Engineer: The target is a DUF1330 domain-containing protein from Polyangia: MGAEGRQHVLLVGLQVTDEASYARYRAGMMPILLSHGGAFGHDFVVARVLKGDERINRVFTLLFPDRAARERFFADPQYRAVRAELFEPAVAATFILGELEATAG

The starting design is an 84-residue minibinder: SIRIYLYQNPITRKVILAIIKAFEKKYGPENLTITAKFNDSKDPKKPKAILDIKFKKKGISLRDIVDILINVLFGKNGDPDEEN

Here is the predicted structure of the unmutated complex.
């Protein structure tokens, strides 16, 4: 049971417009993501969206141990530098489609 | 218990019902309780819907939950456009 694993998931859609820059972003951000306990889960290239925003051409999930880890990752100065250099020029739109978390229930 | 925040605009009751039916089909309606709340706020930072799901069984993974959501929101990935 992966209870010690990841309890917080972001479901993200993107409109990627520069595949080469985006690939460099993925390579640059991956070690930083891992250092915060994060990981990619699902990862799709979408040729055409049948439901939702038609601009989306990439969908993926990011898995984190908890919300605090997610917040630390996105605030990490090294990540923000990689994002500014490689992600922002490559991605015309970002959509947080959903967020899932395990709760004490 | 799993909480799902949905930010996609617009989230309709039909989409939420499809999600609920997909969970019920996967796990059995007697094995879960789903509460859904809608938010009419235009604030993009606020979720448009929140689903709270309580499972009677253990061993439920967030990956499986996400698989269900992706299938409902994006259909049958790929282009097997069945029947079509």
């Amino acid at each position: 049971m992966g209870a010690e694993g990841r309890q917080h998931v972001l479901l993200v859609g993107l409109q990627v417009t520069d595949e080469a820059s985006y690939a460099r972003y993925r390579a640059g951000m991956m070690p930083i993501l891992l250092s915060h306990g994060g990981a990619f889960g699902h990862d799709f290239v979408v040729a055409r969206v049948l439901k939702g925003d038609e601009r989306i051409n990439r969908v993926f999930t990011l898995l984190f141990p908890d919300r605090a880890a997610r917040e630390r990752f996105f605030a990490d100065p090294q990540y923000r530098a990689v994002r500014a250099e490689l992600f922002e020029p490559a991605v015309a739109a970002t959509f947080i489609l959903g967020e899932l978390e395990a709760t004490a229930g | 218990s799993i909480r799902i925040y949905l930010y996609q605009n617009p989230i309709t009751r039909k989409v939420i019902l499809a999600i609920i039916k997909a969970f019920e089909k996967k796990y059995g309606p007697e094995n879960l309780t789903i509460t859904a709340k809608f938010n009419d706020s235009k604030d993009p930072k606020k979720p448009k819907a929140i689903l709270d799901i309580k499972f009677k069984k253990k061993g439920i993974s967030l990956r499986d939950i996400v698989d269900i959501l992706i299938n409902v929101l994006f259909g049958k990935n790929g282009d097997p456009d069945e029947e079509n």

How does it sit?

Analyst: Its first strand pairs with the target strand running from Leu97 to Thr103. Its second helix lies across the target's sheet, covering Leu11, His42, Phe44 and Leu100. Every structure and effect on binding here is a computed judgment of a modelled interface, not a measurement.

Engineer: Binder Phe23, in the first helix, has no steady target contact. Could leucine in place of Phe23 give a tighter hold?

Analyst: Yes, a tighter hold is predicted, and this mutant becomes the parent sequence. Leucine makes no steady contact either. Binder Pro10 gains target Gly52 while binder Ile2 leaves target Ala102, which does not clearly explain the gain.

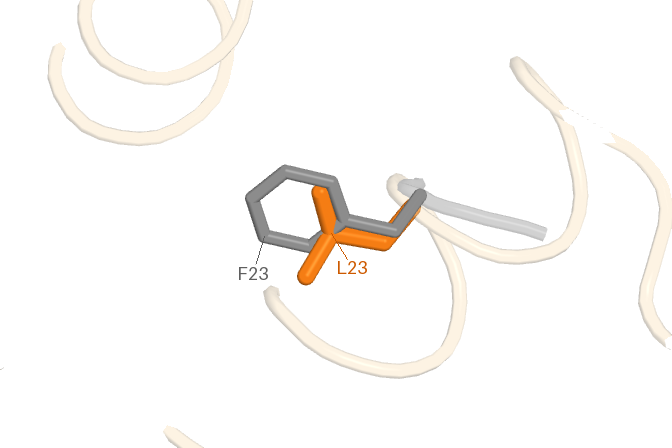
Leucine (orange) in place of Phe23 (gray), with no target residue (blue in close-ups) near enough to draw. In every panel, a dashed line is a polar contact in that particular model; the text goes by what most predictions agree on, which may be fewer bonds.

Engineer: Take valine in place of Ile4, lysine in place of Pro10 and lysine in place of Ile65. Both isoleucines touch target Leu100, and the proline meets target Gly52. True or false: this mutant would outperform the parent sequence.

Analyst: False, it is predicted to underperform badly and is dropped. It has no reliable placement on the target, so its contacts cannot be read. A charge beside hydrophobic Leu100 is one suspect.

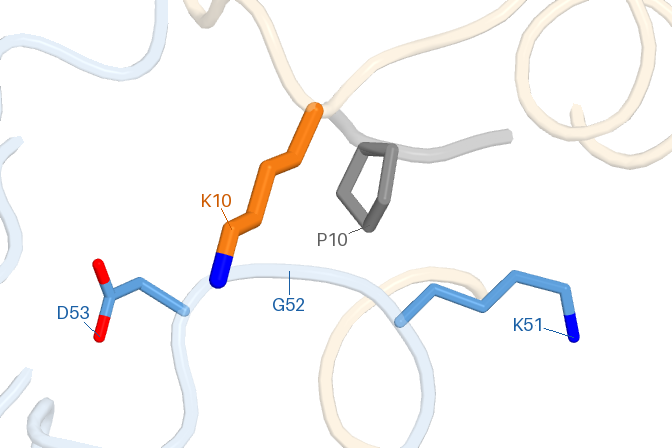
Lysine in place of Pro10, with target Lys51, Gly52 and Asp53.

Engineer: Consider alanine in place of Ile4, valine in place of Leu6 and valine in place of Ile70. Ile4 touches target Leu100, Leu6 grazes target Leu97, and Ile70 covers target Leu11, His42 and Phe44. Stronger or weaker binding?

Analyst: Weaker, by prediction, so the parent stays. Binder Ala4 and Val6 keep their partners, but Val70 no longer reaches target Leu11. Three shorter side chains probably pack less fully, though none is isolated as the cause.

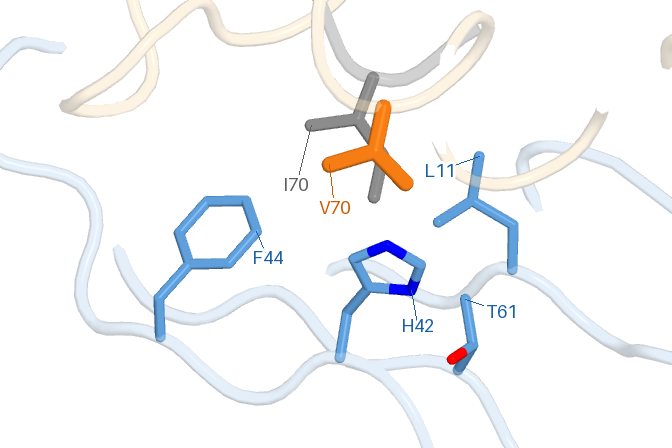
Valine in place of Ile70, with target Leu11, His42, Phe44 and Thr61.

Engineer: Could threonine in place of Leu6, which only brushes target Leu97, tighten the hold?

Analyst: No, the predicted hold stays similar, and leucine is retained. Threonine brushes the same residue, suggesting that this side chain contributes little to the interface.

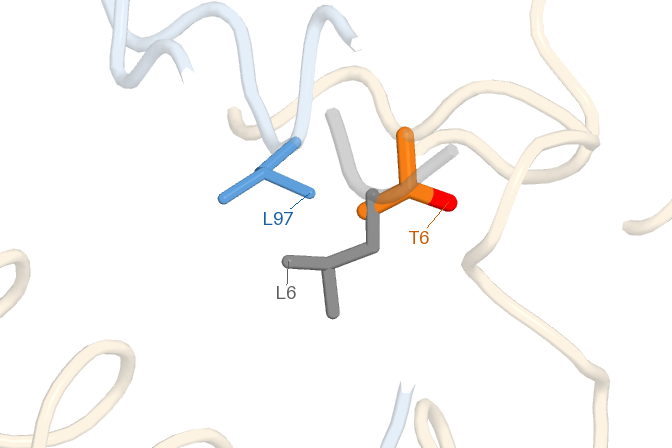
Threonine in place of Leu6, with target Leu97.

Engineer: Binder Val66 rests against target His42 and Leu100. True or false: proline in place of Val66 would beat the parent sequence.

Analyst: False, it is expected to bind less well, so valine stays. Proline keeps target Leu100 but trades His42 for Thr61. Lacking a backbone amide hydrogen, it probably also disturbs the binder's second helix.

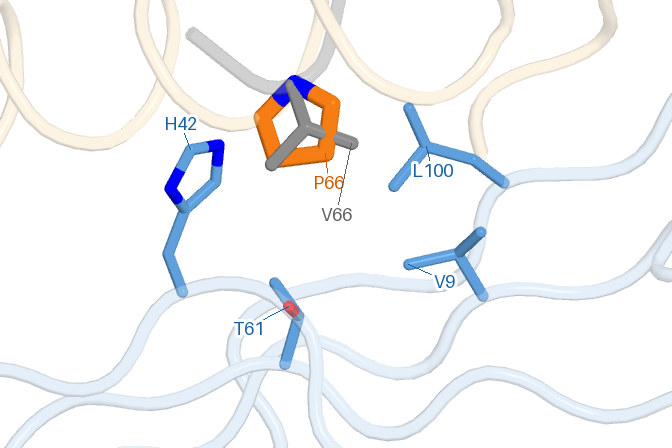
Proline in place of Val66, with target Val9, His42, Thr61 and Leu100.

Engineer: Now threonine in place of Val15, methionine in place of Val72 and lysine in place of Asp81. None of the old residues steadily touches the target in the parent. Pick the word: stronger or weaker?

Analyst: Stronger, in the prediction, and all three carry forward. Binder Thr15 and Met72 both meet target Lys51, and binder Leu73 gains a backbone hydrogen bond to target Leu50. Lys81 has no steady contact. A better grip on that target loop may explain the combined gain.

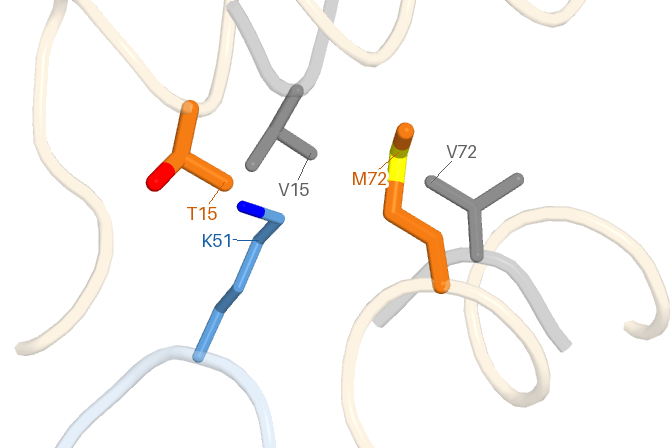
Methionine in place of Val72 and threonine in place of Val15, with target Lys51.

Engineer: Take threonine in place of Ser1, valine in place of Tyr5 and lysine in place of Leu73. Ser1 hydrogen-bonds to target Thr103 and Gly105, Tyr5 lies against and bonds to target Glu99 and Glu101, and Leu73 holds the backbone of target Leu50 and Lys51 while leaning on the latter. Could these tighten the hold?

Analyst: No, the modelled hold is far looser, and they are discarded. Backbone pairing survives at all three positions, but Thr1 loses the Gly105 bond, Val5 loses the tyrosine's side-chain contacts, and Lys73 stops packing against Lys51. Backbone pairing alone seems insufficient.

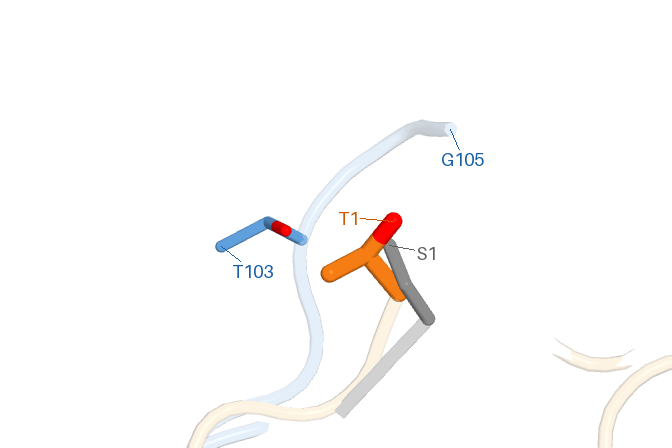
Threonine in place of Ser1, with target Thr103 and Gly105.

Engineer: Consider asparagine in place of Leu62, glutamate in place of Arg63 and leucine in place of Gly78. Leu62 touches target Gln7, Val9, Leu100 and Glu101, Arg63 meets target His42, and Gly78 skims target Phe44. True or false: this mutant would bind better.

Analyst: False, it is predicted to underperform, and the parent stands. Binder Glu63 hydrogen-bonds to target His42 and binder Leu78 reaches target Phe44 and Val46, but Asn62 keeps only Val9 and Leu100. A polar amide on that hydrophobic patch may outweigh the gains.

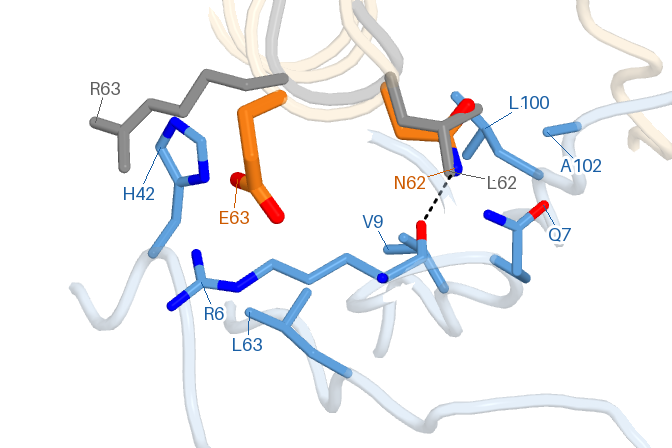
Asparagine in place of Leu62 and glutamate in place of Arg63, with target Gln7, Val9, His42 and Leu100.

Engineer: Now serine in place of Ile11, serine in place of Thr15 and phenylalanine in place of Gly78. The old residues touch target Leu97, Lys51 and, faintly, Phe44, respectively. Stronger or weaker?

Analyst: Stronger, as computed, making this the parent sequence. Neither serine has a steady contact, but binder Phe78 settles against target Phe44, and binder Asn77 pairs with the backbone of target Ala47. Binder Tyr5 also bonds to target Arg67. Aromatic packing plausibly helps, though the mutations came together.

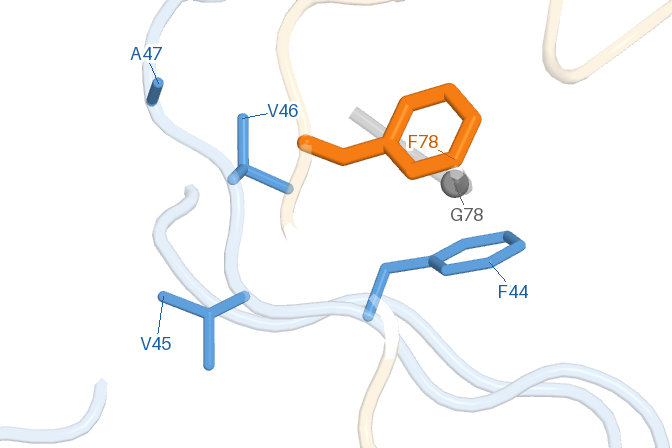
Phenylalanine in place of Gly78, with the old binder overlaid on the new pose beside target Phe44, Val45, Val46 and Ala47.

Engineer: Binder Tyr7 lies against target Ile96 and Glu99, hydrogen-bonding to the latter. Could asparagine in place of Tyr7 give a tighter hold?

Analyst: No, a much looser hold is predicted, so tyrosine stays. Asparagine touches target Ile96 and bonds to its backbone, but loses Glu99. It is probably too short to bridge both as the ring and hydroxyl do.

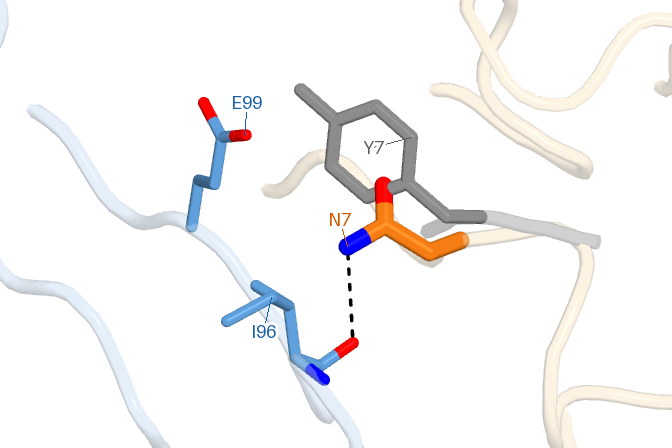
Asparagine in place of Tyr7, with target Ile96 and Glu99.

Engineer: Binder Phe74 nestles among target Val46, Val49, Ile56, Val59 and Leu97. True or false: tryptophan in place of Phe74 would outperform the parent.

Analyst: False, predicted binding falls sharply, and phenylalanine is kept. Of those five target residues, tryptophan retains only Leu97. The hydrophobic pocket appears too small for a double ring.

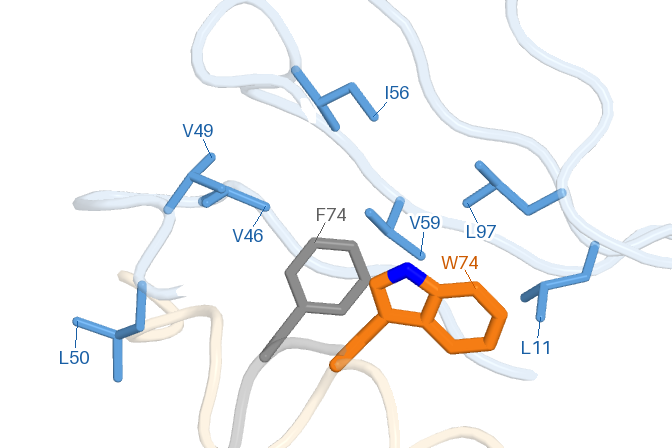
Tryptophan in place of Phe74, with target Val46, Val49, Ile56, Val59 and Leu97.

Engineer: Take lysine in place of Tyr5, glutamine in place of Arg63 and leucine in place of Lys81. Tyr5 engages target Arg67, Glu99 and Glu101, and Arg63 touches target His42. Lys81 now pairs with the backbone of target Asp43 and touches target Val45 and Arg58. Stronger or weaker?

Analyst: Weaker, by prediction, so none is adopted. Binder Lys5 keeps just its backbone bond and brings a positive charge near target Arg67. Binder Gln63 makes only glancing contacts, and Leu81 retains only target Val45. Repulsion and lost packing may both contribute.

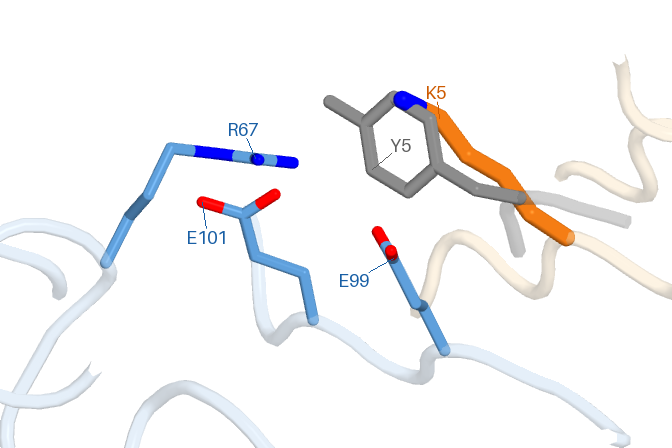
Lysine in place of Tyr5, with target Arg67, Glu99 and Glu101.

Engineer: Consider tyrosine in place of Ile4, tyrosine in place of Leu62 and leucine in place of Asp79. The first two share target Leu100, Leu62 also meets target Gln7, Val9 and Glu101, and Asp79 pairs with the backbone of target Val45. Could these tighten the hold?

Analyst: No, the expected hold is far looser, and the parent stays. Binder Tyr4 adds target Gly98, and binder Leu79 adds packing against target Val45 and Ala47. But Tyr62 touches only target Val9 and Leu63, and binder Leu69 also loses Leu100. The bulky rings may crowd that cluster.

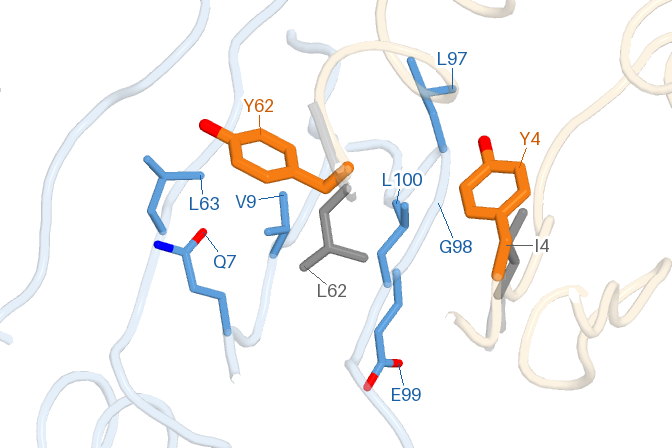
Tyrosines in place of Leu62 and Ile4, with target Val9, Leu63, Gly98 and Leu100.

Engineer: Now methionine in place of Tyr5, glutamine in place of Asn77 and tyrosine in place of Phe78. Tyr5 bonds to target Arg67, Glu99 and Glu101, Asn77 pairs with target Ala47 and Arg48, and Phe78 touches target Phe44. True or false: this mutant would beat the parent.

Analyst: False, it is computed to bind less well and is set aside. Binder Met5 keeps its packing and backbone bond but loses the hydrogen bonds to target Arg67 and Glu101. Binder Gln77 loses its backbone pairing, and Tyr78 switches to target His42. Any of these could matter.

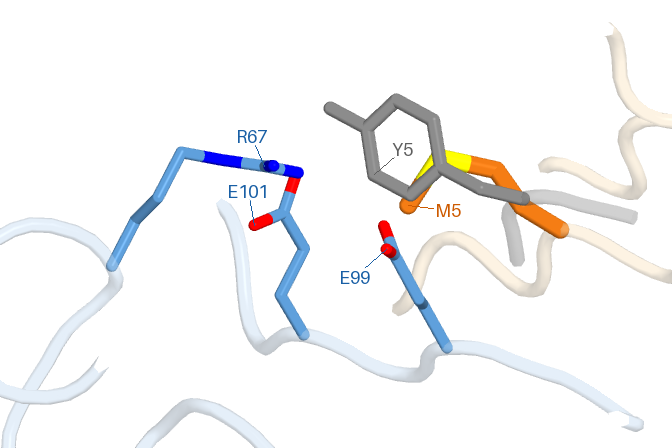
Methionine in place of Tyr5, with target Arg67, Glu99 and Glu101.

Engineer: Take serine in place of Tyr5, asparagine in place of Ile70 and isoleucine in place of Leu73. Tyr5 has those same partners, Ile70 covers target Leu11, His42 and Phe44, and Leu73 holds target Leu50, Lys51 and Leu97. Stronger or weaker?

Analyst: Much weaker, in the prediction, so the parent stands. The binder shifts: its Ser5 keeps only the backbone bond, Asn70 only target His42, and Ile73 merely grazes target Leu11. Losing packing at three sites probably unseats it.

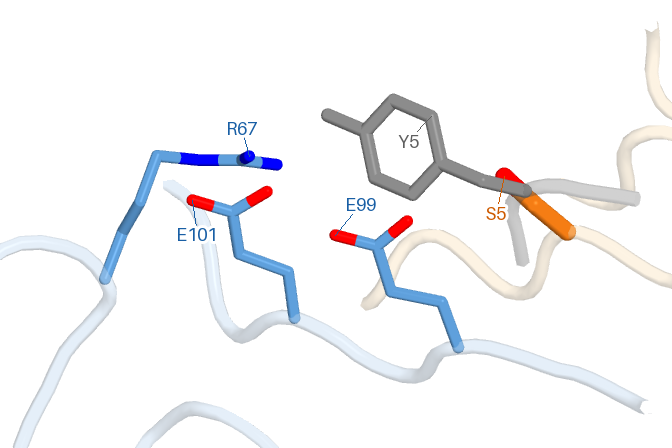
Serine in place of Tyr5, with target Arg67, Glu99 and Glu101.

Engineer: Binder Ile65 presses against target Leu100. Could lysine in place of Ile65, on its own, give a tighter hold?

Analyst: No, a far looser hold is predicted, and isoleucine stays. Lysine scarcely reaches Leu100, the binder moves, and its Leu62 loses target Gln7 and Val9. This patch seems to tolerate the charge poorly, which may also help explain the earlier triple mutant containing this mutation.

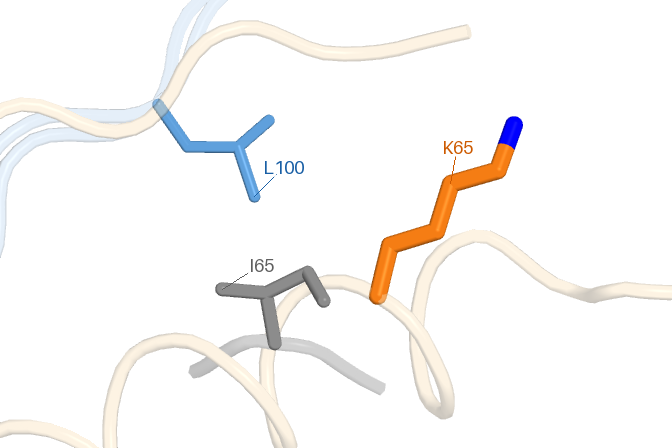
Lysine in place of Ile65, with target Leu100.

Engineer: Which design comes out best overall?

Analyst: The current parent sequence, with Ser11, Ser15, Leu23, Met72, Phe78 and Lys81. Its interface is confidently modelled, and it is predicted to bind far better than the start: SIRIYLYQNPSTRKSILAIIKALEKKYGPENLTITAKFNDSKDPKKPKAILDIKFKKKGISLRDIVDILINMLFGKNFDPKEEN

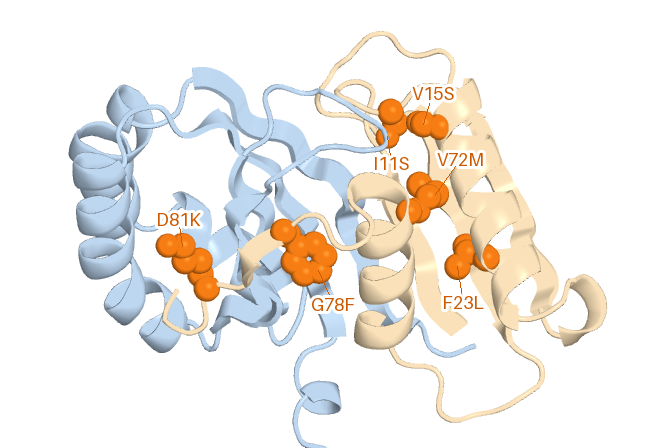
The final complex, with the target pale blue, the binder pale orange and side chains that differ from the start as orange spheres.

Engineer: What does this target want from a binder?

Analyst: The predictions favor backbone pairing along two target stretches, Glu99 to Thr103 and Asp43 to Lys51, with a hydrophobic helix face between them. On the binder, they favor Tyr5 and Tyr7, which combine packing with hydrogen bonds, and aliphatic side chains at 4, 62, 65, 66 and 69 around target Leu100. They also favor binder Ile70 reaching target Leu11, binder Leu73 beside target Lys51, and Phe74 in its pocket, with binder Phe78 against target Phe44. Single mutations support Tyr7, Ile65, Val66 and Phe74; the rest is inferred from contacts and combined mutations. The predictions disfavor charged or polar groups on the hydrophobic face, proline in the helix, shortened anchors and oversized rings in snug sites.